A loop lysine, flanked in the starting model by an antibody phenylalanine and aspartate, is the landmark of this site on archaeal small ribosomal subunit protein uS17. The site also takes in strands bearing exposed valines and several charged side chains.

Target sequence: MKKSQEDKVKVRDIGVDVTPPSEKCDDPHCPFHGVLSVRGAIIEGVVVSTRMQGTITVEREHQRYIPKYERFEKRTRRYFAHHPSCIKAAQGDTVKIMECRPLSKEVSFVVIERKG

Starting antibody Fv: VH: DVQLQESGPSLVKPSQTLSLTCSVTGDSVKKGIWSWIRKFPGNRLEYMGYVLLSGKTTYNPSLKSRISITRDTSKNQYYLDLNSVTTEDTATYYCANIGDKYWGQGTLVTVSA VL: DIVLTQSPATLSVTPGNSVSLSCRASQSVDFQLHWYQQKSHESPRLLIKAADIRMSGIPSRFSGSGSGTDFTLSINSVETEDFGMYFCQQDLLDIPTFGGGTKLEIK

Structure prediction before any mutation:
């Protein structure tokens, strides 16, 4: 039996040190208000597109060591992340994302925090 | 603090290429998303396009055949080239960081014979 | 192809009174609607991001509300430095678009 008399949306502890969103949502794929589990390292990047419904595109620059040349090479990687409405990320924002189970063919990350 | 400053000609003849430079200080053009926006007489704003941190560009479809945005990360600058201008390209041109936290002061470019 | 319609085009107000500025989108932009202020001889300044997030340094008399297609910028107790142009902007699609603006002027 579901307890409907307490309609407050609980904010789950997702196991990382981030500020949980203050707004609530009913998204089952929200790591805070739904059931989606997150794993792996926190990836920080910039929102480059919000045109896909419920999904944002995030880019992050990183360095890759190239042993043949004994140098680091700059690489930009693109991530597709599920975007719960409680977080309100927009183009140009810096966000933190974490890996989750695949939600679609290309979406295996979810937004956990917006830094601005 | 981050500052953006537009530079380039204030007068361009029809059919020529309008070329502007945005100089960025206090942050790196390798980070974030950097854009060009223009304001026409009559207060209409038009977003022209931007360059991503990867170097990839996105352009307003109305300008796609005429616009090029590039950057030089060693000079911490990015650029606008607008080909085949007409008098209808007369506007104040702004460079800006996407998220629009930082805008340049704007530079008026007049296209006239 | 998202058209933003701002109303009214001009809003005359006596300082100390409160006003609301409207922005209507031709299709849903969810929360991807932002408000800018541009005073004479200045660059635009972002006031409100994502419908209702006030930017740092923006006075608390500014607030935003709405989602989907209907958005409002509210200014409680207008001050003389608030006069100028106000633009809404959406960035749901890859190229942002702006509304036509509302001029806030002294009555």
């Amino acid at each position: 039996m579901k307890k409907s008399q307490e309609d407050k949306v609980k904010v789950r502890d997702i196991g990382v040190d981030v500020t949980p969103p203050s707004e609530k949502c009913d998204d089952p794929h929200c790591p805070f208000h739904g059931v989606l589990s997150v794993r792996g390292a926190i990836i920080e990047g910039v929102v480059v597109s919000t045109r896909m419904q419920g999904t944002i595109t995030v880019e992050r620059e990183h360095q890759r060591y190239i042993p043949k040349y004994e140098r680091f090479e700059k690489r930009t990687r693109r991530y597709f992340a599920h975007h719960p409405s409680c977080i309100k990320a927009a183009q140009g924002d810096t966000v933190k994302i974490m890996e989750c189970r695949p939600l679609s063919k290309e979406v295996s990350f979810v937004v956990i925090e917006r830094k601005g | 603090d981050v500052q953006l400053q537009e530079s380039g000609p204030s007068l361009v003849k029809p059919s020529q290429t309008l070329s502007l430079t945005c100089s960025v200080t206090g942050d790196s053009v390798k980070k974030g998303i950097w854009s060009w926006i223009r304001k026409f007489p009559g207060n209409r704003l038009e977003y022209m396009g931007y360059v991503l941190l990867s170097g990839k560009t996105t352009y307003n479809p109305s300008l796609k055949s005429r616009i090029s945005i590039t950057r030089d990360t060693s000079k911490n600058q990015y650029y606008l080239d607008l080909n085949s201008v007409t008098t209808e390209d007369t506007a104040t041109y702004y460079c800006a960081n996407i998220g629009d936290k930082y805008w340049g002061q704007g530079t008026l470019v007049t296209v006239s014979a | 192809d998202i058209v933003l319609t701002q109303s009214p085009a001009t809003l005359s107000v006596t300082p100390g009174n409160s006003v609301s500025l409207s922005c209507r989108a031709s299709q849903s932009v969810d929360f991807q609607l932002h408000w800018y202020q541009q005073k004479s001889h200045e660059s635009p300044r972002l006031l409100i991001k994502a419908a209702d997030i006030r930017m740092s340094g923006i006075p608390s008399r500014f607030s935003g509300s709405g989602s989907g297609t209907d958005f409002t910028l509210s200014i409680n107790s207008v001050e003389t430095e608030d006069f100028g142009m106000y633009f809404c902007q959406q960035d749901l699609l890859d190229i942002p678009t702006f509304g036509g603006g509302t001029k806030l002027e002294i009555k």

HC and LC mark the antibody's heavy and light chains, each numbered sequentially. All structures and outcomes here are computed, not measured, and reflect how a predictive model rates each variant's interface. Each step modifies the parent sequence, the best design so far, and its substitutions are carried forward only where stated.

## Step 1: HC I33A and LC H34E

Together, HC I33A and LC H34E are predicted to be damaging. In the parent sequence, HC I33 in CDR-H1 rests on target V46 and V48, while LC H34 in CDR-L1 only grazes target A90. The variant has no reliable pose. Lost hydrophobic contact or the added charge could be responsible.

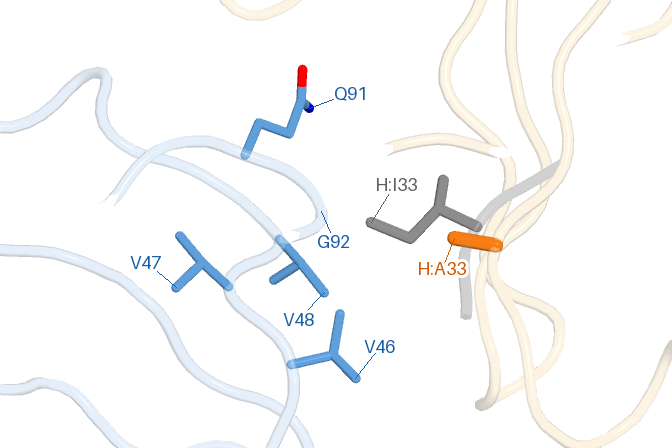
HC I33A overlaid on the parent pose, with the old side chain gray, the new one orange, and target residues including V46 and V48 blue. These views use one predicted model apiece and draw its polar contacts as dashes; the text follows the consensus of the predictions, so the two can differ.

## Step 2: HC L53H

HC L53H is predicted to be severely damaging. This CDR-H2 leucine lies against target V46 and E59, and with histidine the model cannot place the antibody confidently. A flat, polar ring is probably a poor partner for the valine.

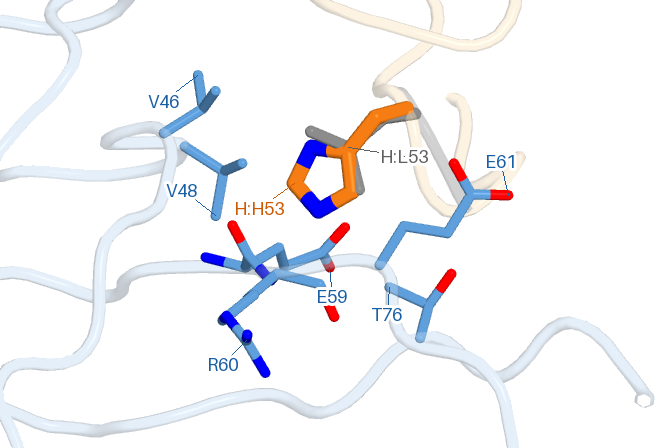
HC L53H overlaid on the parent pose, near target V46, V48 and E59.

## Step 3: HC Y50T and LC A50Q

The pairing of HC Y50T with LC A50Q is predicted to be highly damaging. HC Y50 in CDR-H2 hydrogen bonds to target Q91, and LC A50 in CDR-L2 sits against target K88. Threonine may fall short of its partner, or glutamine may crowd the lysine, but the variant gives no dependable structure to check either idea.

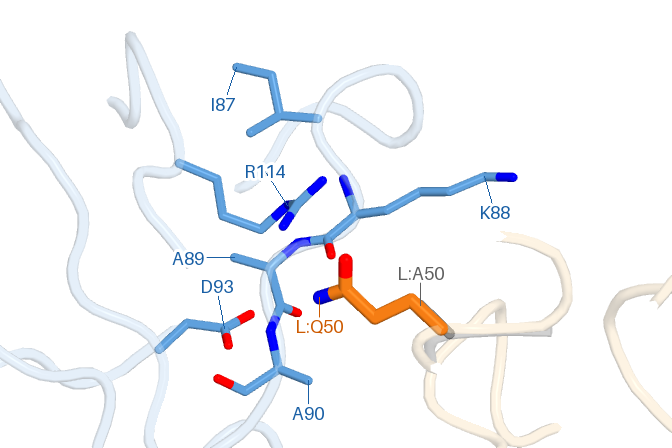
LC A50Q overlaid on the parent pose, near target K88, A90 and D93.

## Step 4: HC I33V

The substitution HC I33V is predicted to be severely damaging. Valine is one carbon smaller than the isoleucine that covers target V46 and V48, yet the pose becomes uncertain. This suggests a specific fit for isoleucine. Size alone does not explain it, since the still smaller alanine, alongside LC H34E, does less harm in step 1.

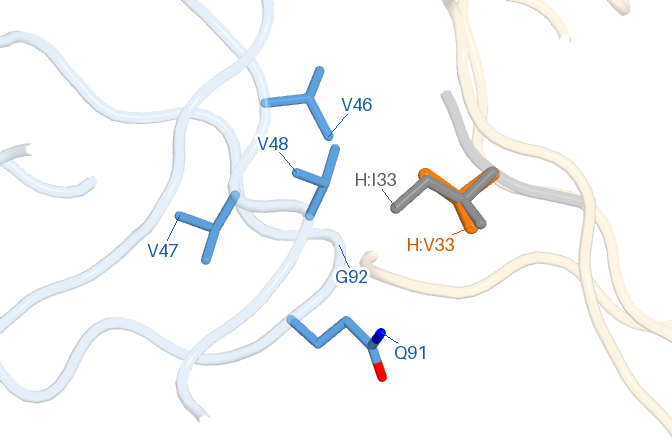
HC I33V overlaid on the parent pose, beside target V46, V48 and Q91.

## Step 5: HC L53V

HC L53V is predicted to be strongly damaging. Leucine's contacts with target V46 and E59 give way to an unresolved interface. Taken with the histidine result, this implies that the position needs leucine's reach and shape as well as a nonpolar side chain.

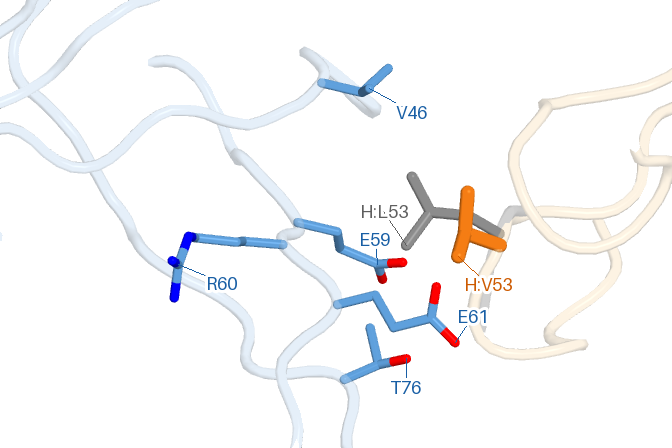
HC L53V overlaid on the parent pose, beside target V46, E59 and T76.

## Step 6: HC K30R and HC L52T

Combining HC K30R and HC L52T is predicted to be advantageous, and both enter the parent sequence. In CDR-H1, HC K30 sits near the like charge of target K74. Arginine remains close to that charge, but lies against target K74 and E61 and forms a salt bridge with the glutamate.

In CDR-H2, HC T52 keeps leucine's contact with target V48 and adds a hydrogen bond to target E59. HC L53 and S54 gain backbone hydrogen bonds to the same glutamate, and LC F31 meets target S85. The added polar contacts may explain the gain, though neither substitution is isolated.

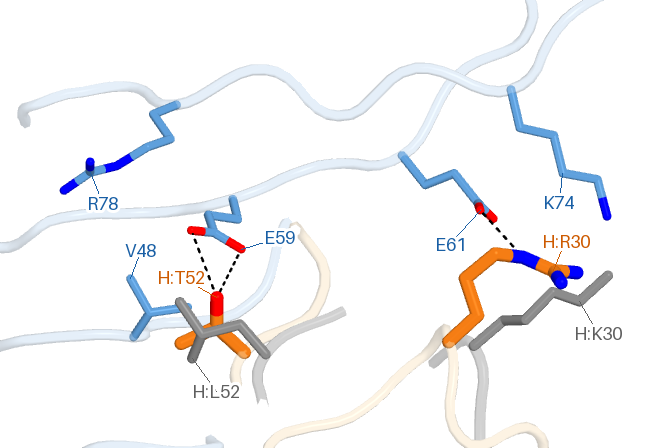
HC K30R and HC L52T with target V48, E59, E61 and K74.

## Step 7: LC F31H

LC F31H is predicted to be severely damaging. The CDR-L1 phenylalanine nestles against target H83, S85 and K88, whereas the histidine variant has no trustworthy placement. A larger, nonpolar ring probably suits this loop and the lysine's hydrocarbon stem better.

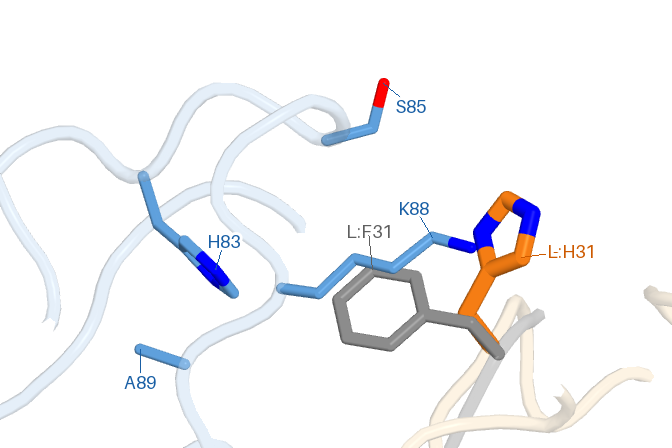
LC F31H with target H83, S85 and K88.

## Step 8: LC I95N

Predicted to be advantageous, LC I95N is carried forward. Neither residue at this CDR-L3 position makes a persistent target contact. Elsewhere, LC Q32 trades its hydrogen bond to target T50 for one to the backbone of target A89, and LC D94 regains the salt bridge to target R51 seen at the start. An effect on loop shape is possible, but direct contacts do not explain the result.

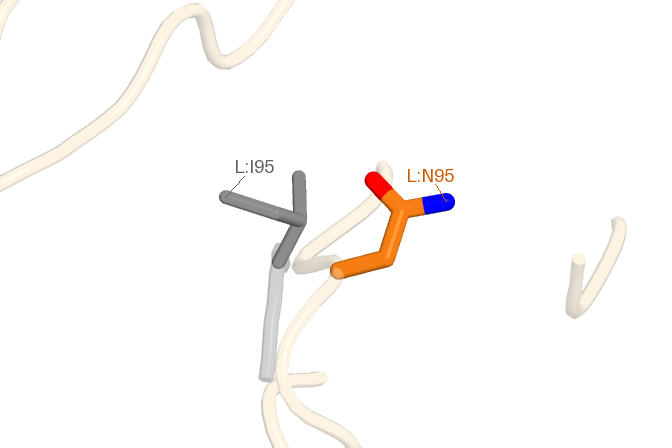
LC I95N, with no target residue near enough to be drawn.

## Step 9: HC T52H and LC D52M

HC T52H with LC D52M is predicted to be highly damaging. HC T52 touches target V48 and hydrogen bonds to target E59. LC D52 in CDR-L2 forms a salt bridge with target K88, although it also lies near the acidic target E23. No convincing complex emerges for the variant, perhaps because histidine fits poorly, the salt bridge is lost, or both.

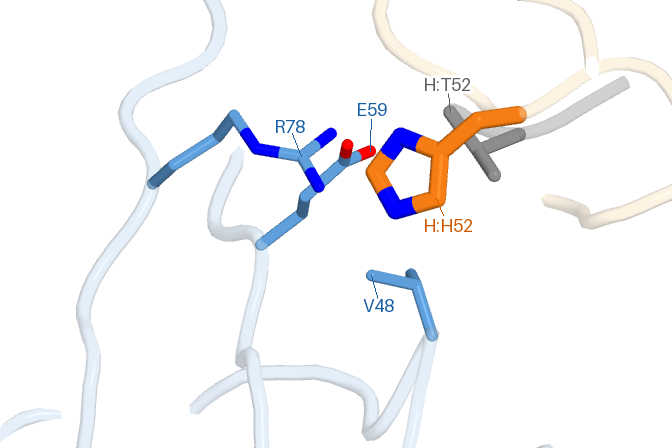
HC T52H overlaid on the parent pose, near target V48, E59 and R78.

## Step 10: HC Y50I and LC D91S

HC Y50I and LC D91S are predicted to be tolerated, with no clear change, so the parent sequence stands. The hydrogen bond from HC Y50 to target Q91 fades to a glancing contact. In CDR-L3, LC D91 makes a backbone hydrogen bond to target T50, while serine only brushes target T50 and Q91. Neither bond appears essential in this combination.

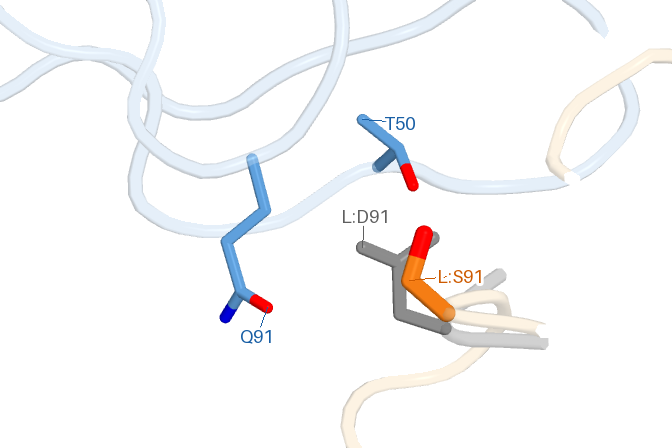
LC D91S with target T50 and Q91.

## Step 11: LC A50E and LC L93E

Introducing LC A50E and LC L93E is predicted to be strongly damaging. In the parent sequence, LC A50 has only marginal contact with target K88, as does LC L93 in CDR-L3 with target R51. Glutamates might seem to complement these basic residues, but the pose becomes unreliable. Crowding, or repulsion from nearby LC D52 and D94, could outweigh any attraction.

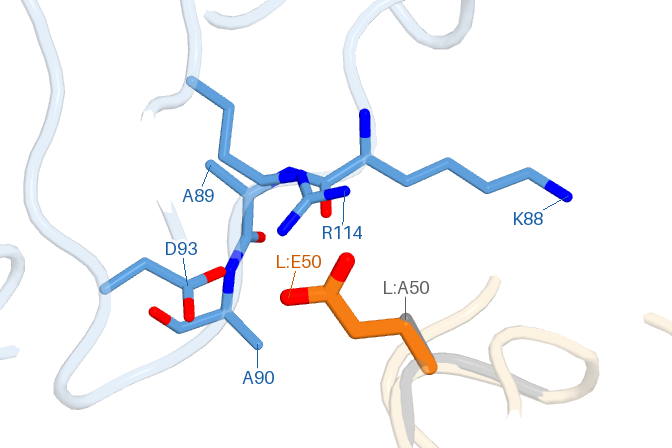
LC A50E overlaid on the parent pose, near target K88, D93 and R114.

## Step 12: HC Y50Q and LC K49H

HC Y50Q plus LC K49H is predicted to be severely damaging. HC Y50 hydrogen bonds to target Q91, and framework residue LC K49 forms a salt bridge with target D93, close to the like charge of target R114. The variant cannot be placed with confidence. Histidine is mostly uncharged, so losing the bridge is a plausible cause, but the glutamine may contribute.

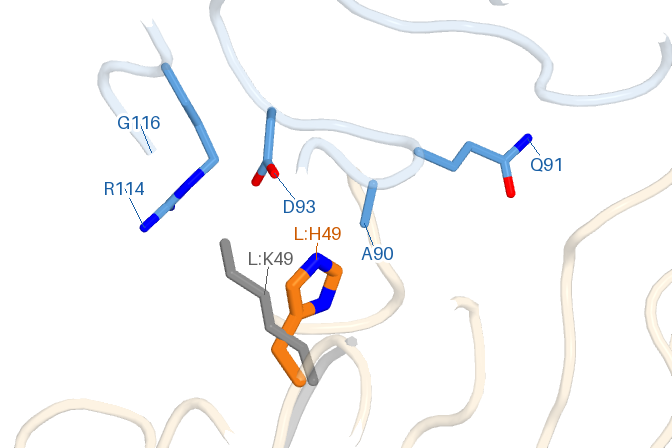
LC K49H overlaid on the parent pose, near target Q91, D93 and R114.

## Step 13: HC L53N and LC K49R

Made together, HC L53N and LC K49R are predicted to be highly damaging. The parent sequence has HC L53 against target V46, with a backbone hydrogen bond to target E59, and LC K49 paired with target D93. The new interface is uncertain. A penalty for polar asparagine would fit the other HC L53 replacements, so arginine, which keeps the charge, cannot be judged separately.

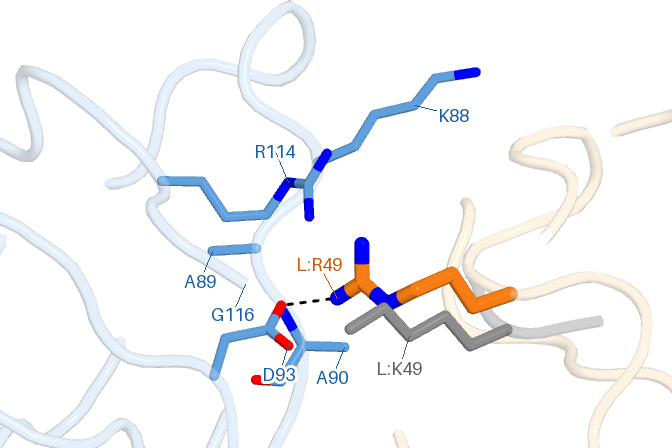
LC K49R with target A90, D93 and R114.

## Step 14: HC L53H and LC A50Y

The combination of HC L53H and LC A50Y is predicted to be severely damaging. It removes the leucine from target V46 and puts a large ring where alanine skims target K88, leaving no credible pose. HC L53H alone is very harmful in step 2, and tyrosine evidently offers no rescue.

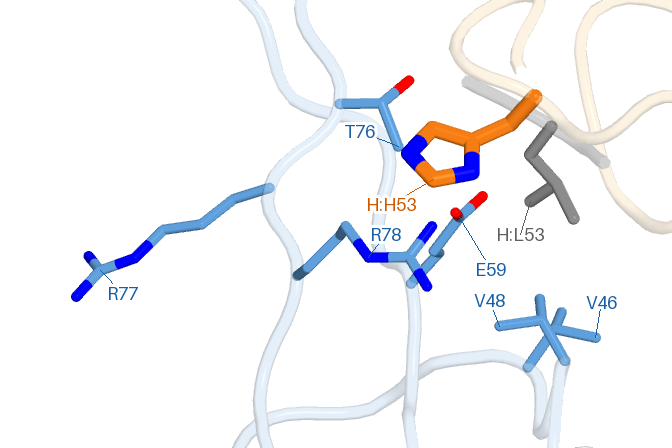
HC L53H overlaid on the parent pose, near target V46, E59 and T76.

## Step 15: HC R30N and HC K56W

HC R30N with HC K56W is predicted to be tolerated, leaving the design about level, and neither is kept. Asparagine loses the salt bridge to target E61 and scarcely reaches that residue or target K74. In CDR-H2, tryptophan lies against target R78 as lysine does, but without the positive charge. LC L92 and L93 also gain contact with target M52. Losses and gains may cancel.

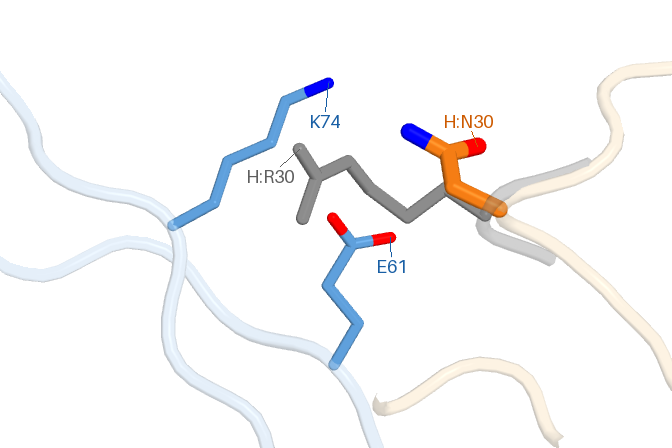
HC R30N with target E61 and K74.

## Step 16: HC T52L and LC D91S

HC T52L and LC D91S are predicted to be advantageous, and both are kept. The restored leucine still touches target V48 but gives up threonine's hydrogen bond to target E59. LC S91 retains the backbone hydrogen bond to target T50, unlike in step 10. LC Q32 gains contact with target A90, while HC L53 loses its backbone bond to target E59 and HC K56 no longer rests on target R78. These mixed changes do not clearly explain the gain or assign it to either substitution.

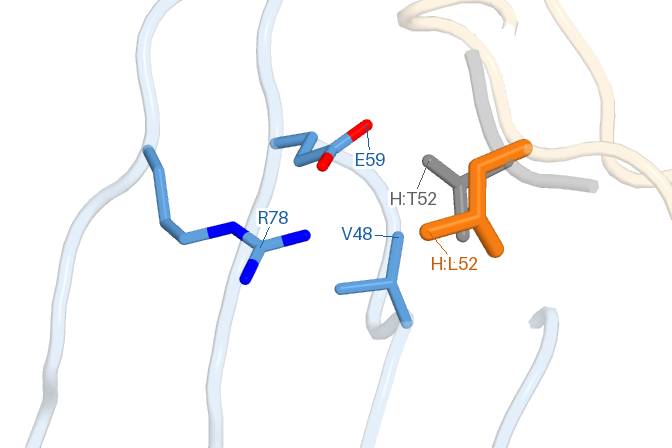
HC T52L with target V48, E59 and R78.

## What the predictions favor

Step 16 gives the best design overall, with a confidently modelled interface and far better predicted binding than the start. Its net substitutions are HC K30R, LC D91S and LC I95N.

Final sequence: VH: DVQLQESGPSLVKPSQTLSLTCSVTGDSVRKGIWSWIRKFPGNRLEYMGYVLLSGKTTYNPSLKSRISITRDTSKNQYYLDLNSVTTEDTATYYCANIGDKYWGQGTLVTVSA VL: DIVLTQSPATLSVTPGNSVSLSCRASQSVDFQLHWYQQKSHESPRLLIKAADIRMSGIPSRFSGSGSGTDFTLSINSVETEDFGMYFCQQSLLDNPTFGGGTKLEIK

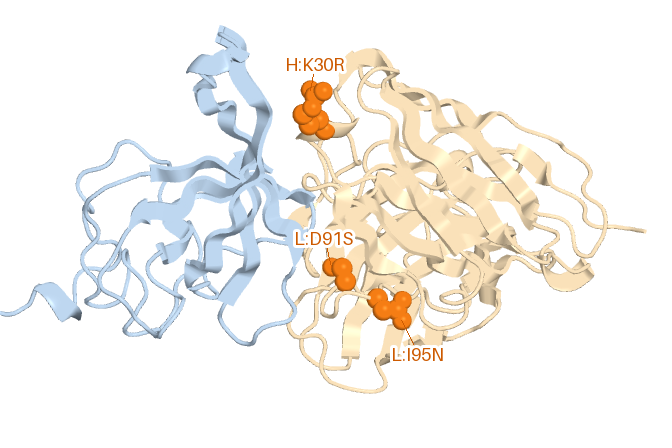
The final complex, with the target pale blue, the antibody pale orange and side chains that differ from the start as orange spheres.

The predictions most clearly favor well-fitted nonpolar side chains at three positions: isoleucine at HC 33 over target V46 and V48, leucine at HC 53 on target V46, and phenylalanine at LC 31 against target H83 and K88. At HC 52, either leucine or threonine can cover target V48.

Around these, the favored design pairs HC R30 with target E61, LC K49 with target D93, and LC D52 with target K88. Evidence for these charges comes only from paired substitutions, and the first can be lost alongside HC K56W at little predicted cost. CDR-L3 holds target T50 and R51 through backbone hydrogen bonds, with serine accepted at LC 91 and asparagine preferred to isoleucine at LC 95.

The predictions argue against shortening the three nonpolar anchors or making them polar. Less firmly, they discourage histidine at HC 52 and larger residues at LC 50, which appear only in strongly damaging pairs.